# A nanobody against a Flavobacterium HPF/RaiA family protein

The starting design is a nanobody (VHH) set against the β-strands of an HPF/RaiA family ribosome-associated protein from an unclassified Flavobacterium.

Target: MEIITQFVRTNKNNTAQKLVTEKLELITKHFDWVIRANVIFKEDKVTYGKGKICEIILSCPGVLLFASADNESFEVAIAESIRDLEIQLHKRKSELQTF

Starting design: DVQLVESGGGSVQAGGSLRLSCAASGRTLSVGVMAWFRQAPGKEREFVVAIAPSFGIPSYADSVKGRFTISVDNAKDTVYLQMNSLKPEDTAVYYCAAGKTWDVSPSKFRYWGLGTQVTVSS

Structure prediction before any mutation:
């Protein structure tokens, strides 16, 4: 699976890039119909504690799966987005099996 | 938080075109998905289109595919809906919405504009 990562309005963060790549490869291991992942990391400077944003699109046949999270660190934002995508992947797998 | 303001509604004859705008303000970087919904009198809100503005990737309802095109100007935090080949059944109040994931259900969208009227006459 191809994984493309971009950093927008924030500095490049190799640790975040490696972490999201590892998590995406792990959660998509059993979903071979996932074609590509696009990841955007953003930073929104706010008054309180959040503003590390991780957005992920998975390109699948007939559908796009999308998750977004905004938290205190990229590590937490990644974990939230990945959890959301894992739920969506299982739901989509069930839909494909019942056609 | 995020505020959404629609504009560009109006009246047009069938076969005509209109372009709607939705300008976002506030914590716009935290918005993962922007969408258009529409509501005709006496009906529930109906999904029209969603886009992930950072990616520029849209998802359209079947009823508008090939006729409507969504685009994004990230410098202005604004999405546009170009509506071509309009039909009387496209008559509705069009609402801009924003949220963290897309779905055809309005309950998945946290932020809403006040709407703009589109009227298509025969």
């Amino acid at each position: 699976m191809e994984i493309i990562t971009q950093f927008v309005r924030t500095n490049k963060n190799n640790t975040a890039q490696k972490l999201v790549t590892e998590k995406l490869e792990l959660i998509t291991k059993h979903f071979d119909w996932v074609i590509r992942a696009n990841v955007i990391f953003k930073e929104d400077k706010v008054t309180y504690g959040k503003g590390k944003i991780c957005e992920i699109i998975l390109s699948c046949p007939g559908v796009l799966l999308f998750a977004s999270a905004d938290n205190e660190s990229f590590e937490v934002a990644i974990a939230e987005s990945i959890r959301d995508l894992e739920i969506q992947l299982h739901k989509r797998k069930s839909e494909l099996q019942t056609f | 938080d995020v505020q959404l303001v629609e504009s560009g509604g109006g009246s047009v004859q069938a076969g005509g075109s209109l372009r709607l705008s939705c300008a976002a303000s506030g914590r716009t970087l935290s918005v993962g998905v922007m969408a258009w919904f529409r509501q005709a009198p006496g009906k529930e809100r109906e999904f029209v289109v969603a886009i992930a503005p950072s990616f520029g990737i849209p998802s359209y309802a079947d009823s508008v595919k090939g006729r409507f095109t969504i685009s994004v100007d990230n410098a202005k935090d604004t999405v546009y809906l170009q509506m071509n080949s309009l039909k009387p059944e496209d008559t509705a109040v069009y609402y801009c919405a924003a949220g963290k994931t897309w779905d055809v259900s309005p309950s998945k969208f946290r932020y809403w504009g006040l709407g703009t009227q589109v009227t298509v006459s025969s």

Numbering is sequential along each chain, with no antibody scheme. All structures and binding effects are computed, and none is measured.

In CDR1, Arg27 forms salt bridges with target Asp44 and Asp70, while Leu29 lies against target Arg9 and Asp44 and hydrogen-bonds through its backbone to Lys42. In CDR2, Ser54 hydrogen-bonds to target Lys42 and Glu55, and Phe55 covers a patch including Ile40, Ile57 and Phe66. Binder Val33, Ala52, Ile57 and CDR3's Trp102 gather around target Leu64 and Phe66.

## 1. S54R/I57Y

S54R/I57Y appears highly detrimental to predicted binding. Ser54 bonded to target Lys42 and Glu55, and binder Ile57 touched target Leu64. Both replacements are larger, and arginine may be repelled by Lys42, but the mutant has no reliable pose to confirm this. The starting design remains the running best.

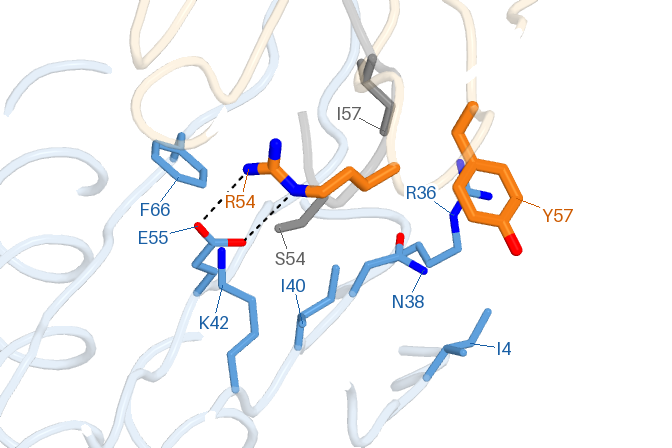
S54R/I57Y near target Ile40, Lys42, Glu55 and Phe66, with old side chains gray, new ones orange and target residues blue. Dashes in these pictures mark polar contacts in a single prediction; the discussion ignores those that don't recur across predictions.

## 2. S30H/F55Y

Under S30H/F55Y, predicted affinity drops sharply. Ser30 only grazed target Ile53 and Asp70, whereas Phe55 sat on the largely hydrophobic patch. An added hydroxyl could be awkward to bury there, though the model cannot place the mutant confidently and His30 may contribute.

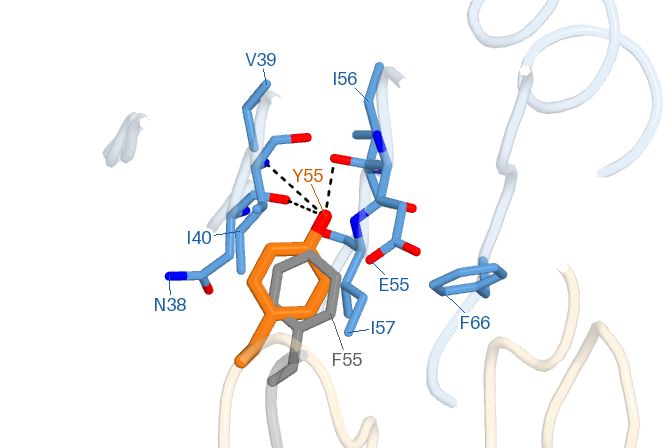
F55Y with target Asn38, Ile40, Glu55, Ile57 and Phe66.

## 3. G32P/F55N

Following G32P/F55N, the binder is expected to bind far less tightly, and its placement is uncertain. Gly32 skimmed target Glu55, Phe66 and Ser68. Proline restricts the backbone there, while Asn55 offers the hydrophobic patch a small polar group. Either could be responsible.

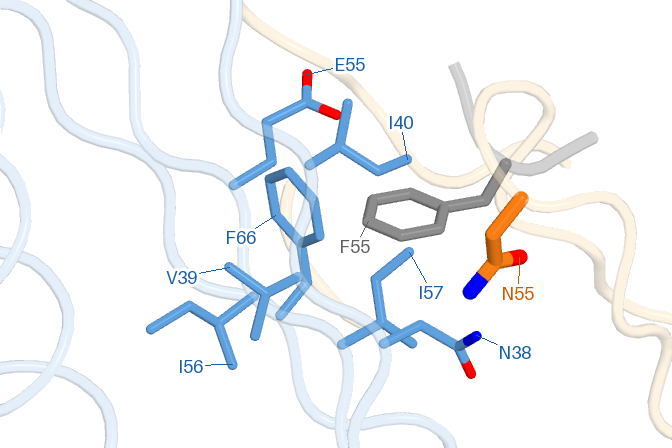
F55N with target Asn38, Ile40, Ile57 and Phe66.

## 4. A52L/F109Y

A52L/F109Y appears beneficial to predicted binding and becomes the running best. Ala52 reached only target Phe66, while Leu52 also reaches target Ile57, plausibly filling a hydrophobic gap. CDR3 position 109 has no consistent target contact with either residue, though its contribution cannot be excluded. Elsewhere, Thr101 gains contact with target Ala67, Leu29 loses Arg9, and Phe55 loses Asn38 and Glu55.

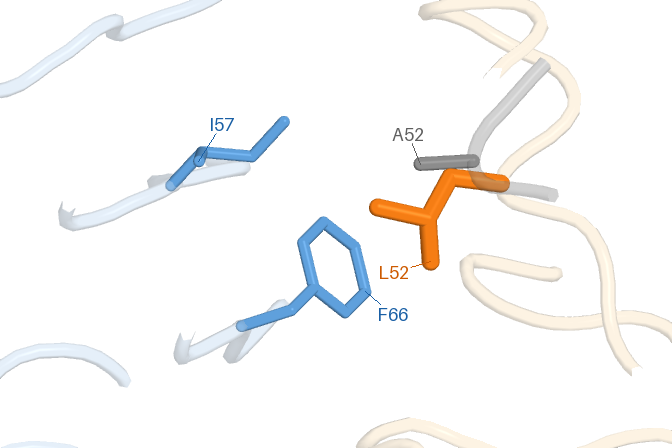
A52L with target Ile57 and Phe66.

## 5. G32Y/I57Y

Under G32Y/I57Y, computed affinity falls steeply and no dependable pose emerges. Large rings replace Gly32, at the target surface, and binder Ile57, against target Leu64. Crowding at either site is plausible.

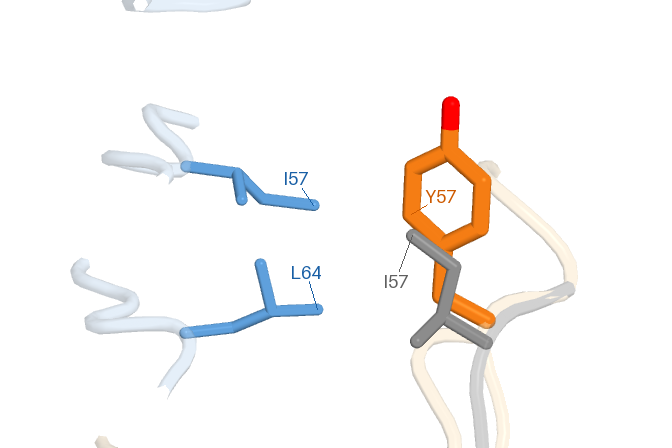
Binder I57Y with target Ile57 and Leu64.

## 6. R27Y/L52N

Following R27Y/L52N, the binder is predicted to hold the target much more weakly. Tyrosine cannot reproduce Arg27's salt bridges to target Asp44 and Asp70, and polar asparagine seems a poor substitute for Leu52 against target Ile57 and Phe66. The pose is unreliable and the two effects cannot be separated.

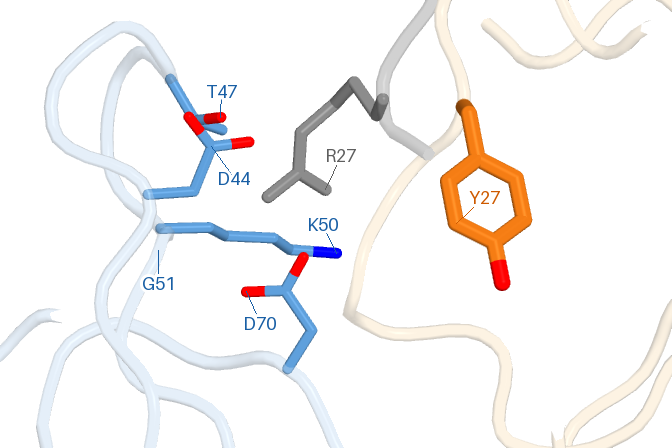
R27Y, overlaid on the earlier design's pose, with target Asp44, Thr47, Lys50 and Asp70.

## 7. S30L/D103N

S30L/D103N appears inconsequential for predicted binding and is not kept. Ser30 rested against target Asp70, while Leu30 just brushes Lys42. Position 103 stays clear of lasting contact. Thr28 gains hydrogen bonds to target Asp44, and Leu29 trades its backbone bond to Lys42 for contact with Arg9, so gains and losses may cancel.

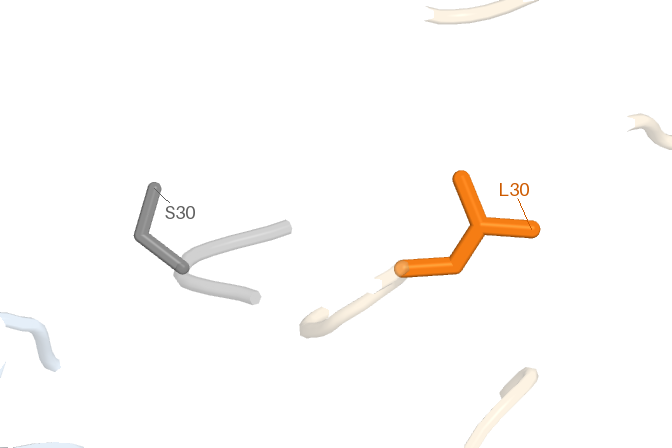
S30L, with the old binder overlaid on the new pose and no target residue near enough to draw.

## 8. V33F/F55I

Under V33F/F55I, modelled affinity moves far downward, leaving no trustworthy pose. Val33 and Phe55 both touched target Phe66. Phenylalanine may overfill position 33, and isoleucine, though hydrophobic, may not span target Ile40, Ile57 and Phe66 as the flat ring did.

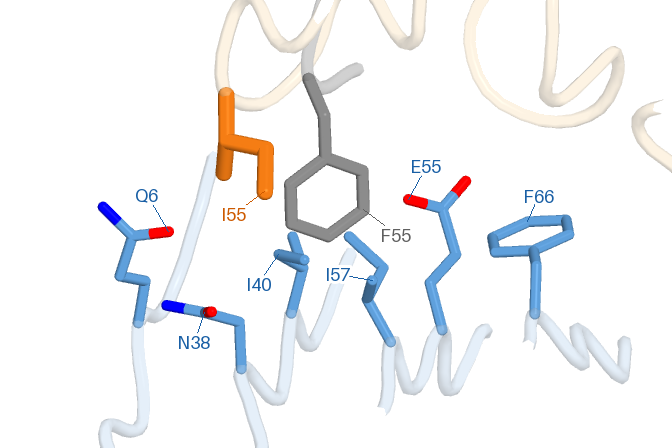
F55I with target Ile40, Ile57 and Phe66.

## 9. G32D/F55S

Following G32D/F55S, much weaker binding is predicted, and the binder's position is unresolved. Aspartate brings negative charge to a site near target Glu55, and serine removes the ring that covered target Ile40, Ile57 and Phe66. Both are plausible liabilities.

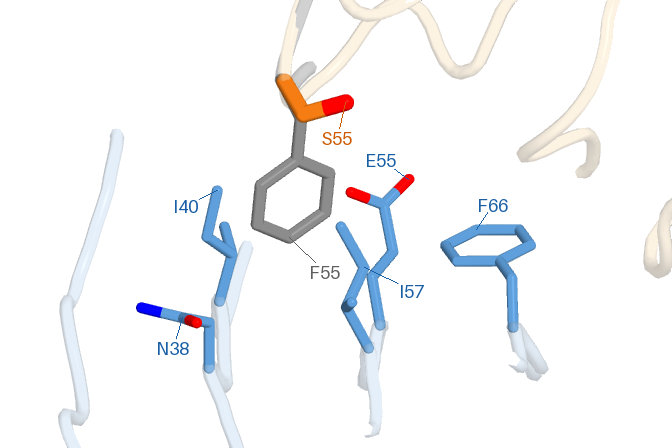
F55S, overlaid on the earlier design's pose, with target Ile40, Ile57 and Phe66.

## 10. L29Q/V33L

L29Q/V33L appears detrimental to predicted binding. Gln29 keeps Leu29's contacts with target Lys42 and Asp44 and adds Arg9, but Leu33 loses Val33's hold on target Phe66. Phe55 regains Asn38 and Glu55, while CDR3 loses Lys100's hydrogen bonds to target Ser68 and Thr101's contact with Ala67. These losses suggest, without proving, that the longer residue at 33 disturbs the fit.

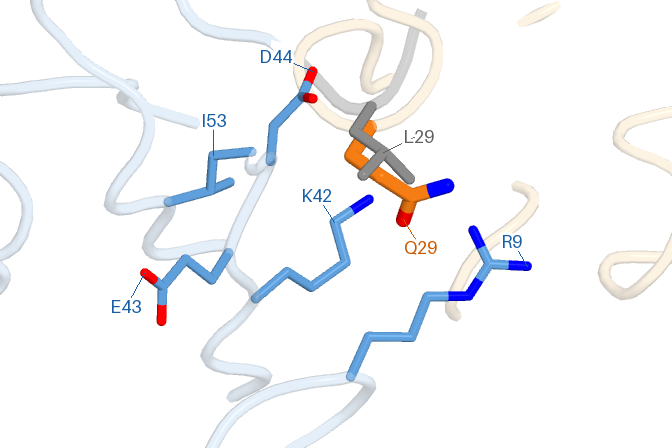
L29Q with target Arg9, Lys42 and Asp44.

## 11. S54Y/K100R

Under S54Y/K100R, predicted affinity moves upward, and this mutant becomes the running best. Tyr54 exchanges serine's hydrogen bonds for contact with target Val8 and Lys42, whose long aliphatic stem can support a ring. Arg100 rests against target Ser68, without Lys100's backbone-mediated bonds to Ser68 or its salt bridge to Glu80.

Ser30 now hydrogen-bonds to target Asp70, Leu29 regains Arg9 and Phe55 regains Asn38, while Thr101 leaves Ala67. Added packing may outweigh the lost polar contacts, but neither change can be credited alone.

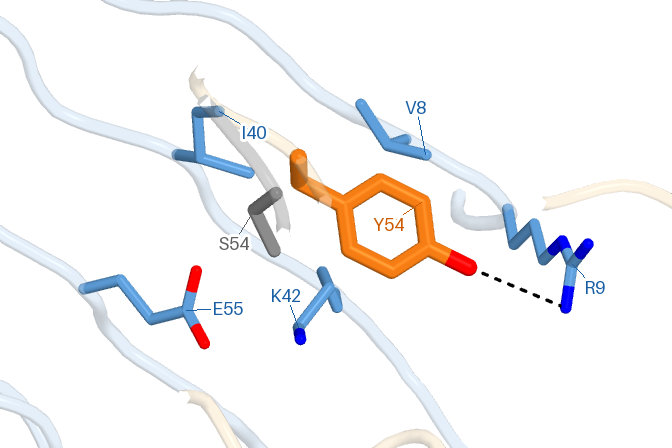
S54Y with target Val8, Lys42 and Glu55.

## 12. L29S/L52V

Following L29S/L52V, the binder is expected to bind far less tightly. Ser29 keeps the backbone bond to target Lys42 but loses Arg9 and Asp44, and Val52 touches Phe66 without reaching target Ile57. Tyr54 slips off Lys42, Phe55 off Ile40 and Ser30 off Asp70. New contacts with target Gln6, Lys42 and Leu64 apparently cannot make up for the shorter side chains.

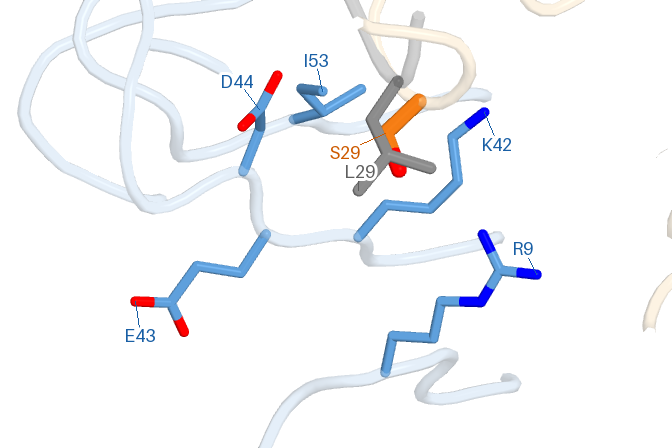
L29S with target Arg9, Lys42 and Asp44.

## 13. L29R/V31L

L29R/V31L appears strongly detrimental to predicted binding. Arg29 retains leucine's contacts and adds a hydrogen bond to target Glu43's backbone, but puts positive charge beside target Arg9, a likely source of repulsion. Position 31 barely reaches target Lys42 and Glu55 with either residue. Ser30's bond to Asp70 and Trp102's contact with Leu64 also disappear.

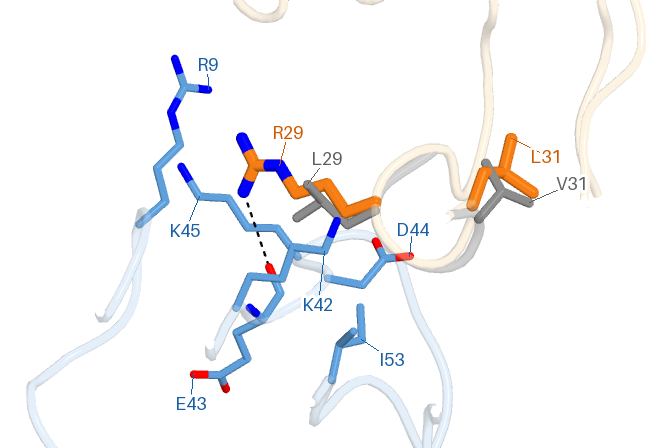
L29R/V31L with target Arg9, Lys42, Glu43 and Asp44.

## 14. Y54F/R100K

Under Y54F/R100K, computed affinity moves downward. Phe54 meets target Val8 and Lys42 as tyrosine did, so the contacts reveal no role for the hydroxyl. Lys100 only skims target Phe66, Ser68 and Asp70, without recovering its earlier bonds. Ser30 loses its bond to Asp70, while framework Asp77 gains a salt bridge with target Arg9. The looser contact at 100 may matter, though it is not isolated.

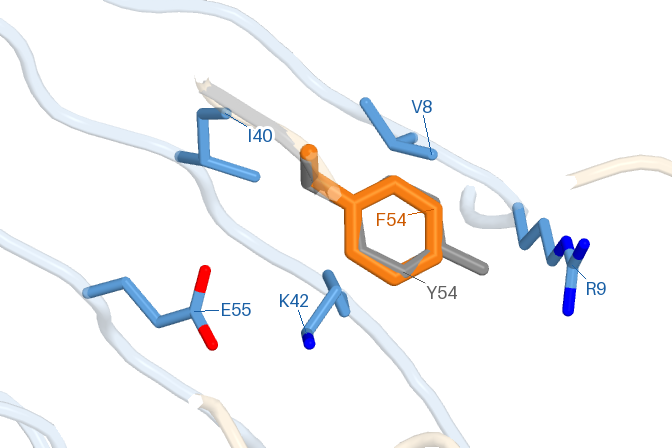
Y54F with target Val8, Ile40 and Lys42.

## 15. G32A/F55N

Following G32A/F55N, binding is predicted to be far weaker, with no credible pose. Alanine adds just a methyl near target Glu55 and Phe66, while asparagine removes Phe55's broad hydrophobic contact. That points toward position 55, although Gly32 may tolerate no side chain at all.

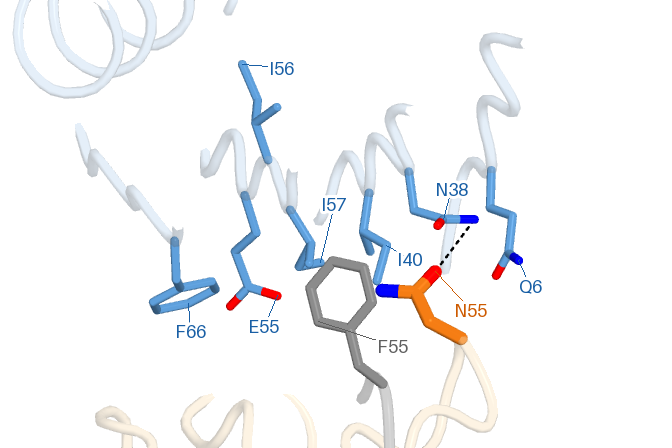
F55N with target Asn38, Ile40, Glu55, Ile57 and Phe66.

## 16. G32R/W102F

G32R/W102F appears severely detrimental to predicted binding. Arginine could pair with target Glu55 but needs far more room than glycine, and phenylalanine offers target Leu64 and Phe66 less surface than tryptophan. The pose is too uncertain to distinguish these explanations.

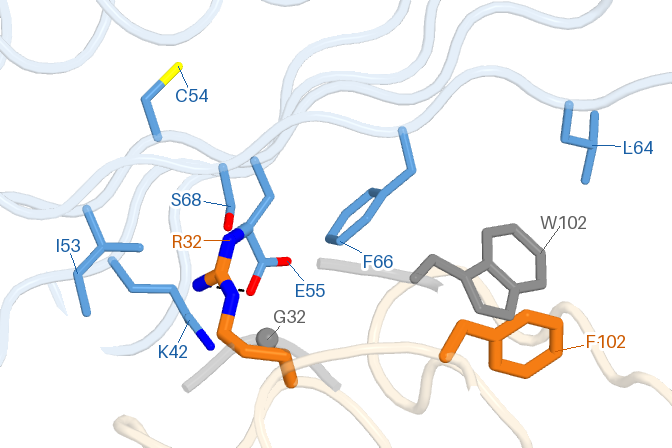
G32R/W102F with target Glu55, Leu64, Phe66 and Ser68.

## 17. L52W/W102L

Under L52W/W102L, predicted affinity declines. Trp52 keeps leucine's contacts with target Ile57 and Phe66, but Leu102 no longer holds target Leu64 or Phe66. Val33 also leaves Phe66 and Ser30 loses its bond to Asp70, despite new contacts with target Arg9, Lys42 and Ile56. Thinner coverage around Phe66 is a plausible cause.

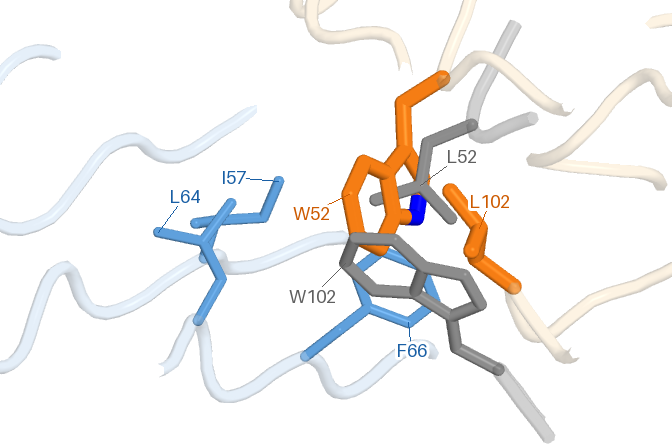
L52W/W102L with target Ile57, Leu64 and Phe66.

## The overall best and what the target favors

The overall best is mutant 11, carrying A52L/S54Y/K100R/F109Y. It is predicted to bind far better than the starting design, with a confidently modelled interface.

Final design: DVQLVESGGGSVQAGGSLRLSCAASGRTLSVGVMAWFRQAPGKEREFVVAILPYFGIPSYADSVKGRFTISVDNAKDTVYLQMNSLKPEDTAVYYCAAGRTWDVSPSKYRYWGLGTQVTVSS

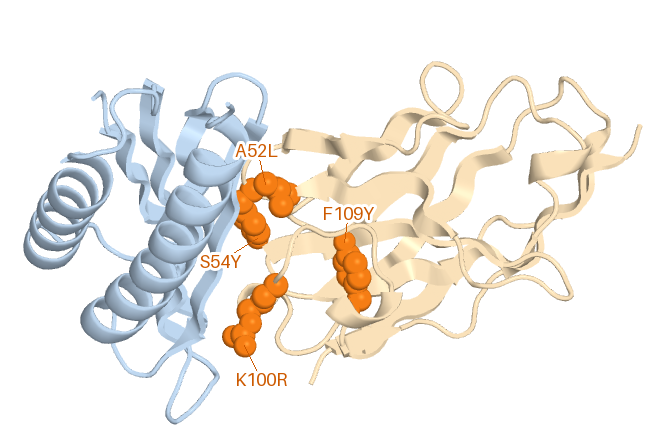
The final complex, with the target pale blue, the binder pale orange and side chains that differ from the start as orange spheres.

The predictions favor hydrophobic coverage of target Ile40, Ile57, Leu64 and Phe66. The binder supplies it with Phe55, a leucine at 52 long enough to reach target Ile57, a broad Trp102, and compact Val33 and Ile57. Beside this core, the favored pairing is Tyr54 against target Val8 and Lys42 with Arg100 against Ser68. At the charged edge, Arg27 and Ser30 engage target Asp70, while uncharged Leu29 lies against Arg9 and Asp44.

The predictions argue against replacing Phe55 or Gly32, enlarging binder positions 33 or 57, shrinking 29, 52 or 102, and placing positive charge beside target Arg9. Every change was tested in a pair, so these are inferences about individual positions. The most consistent preference is to keep Phe55 and Gly32, since every mutant altering either loses a reliable predicted pose.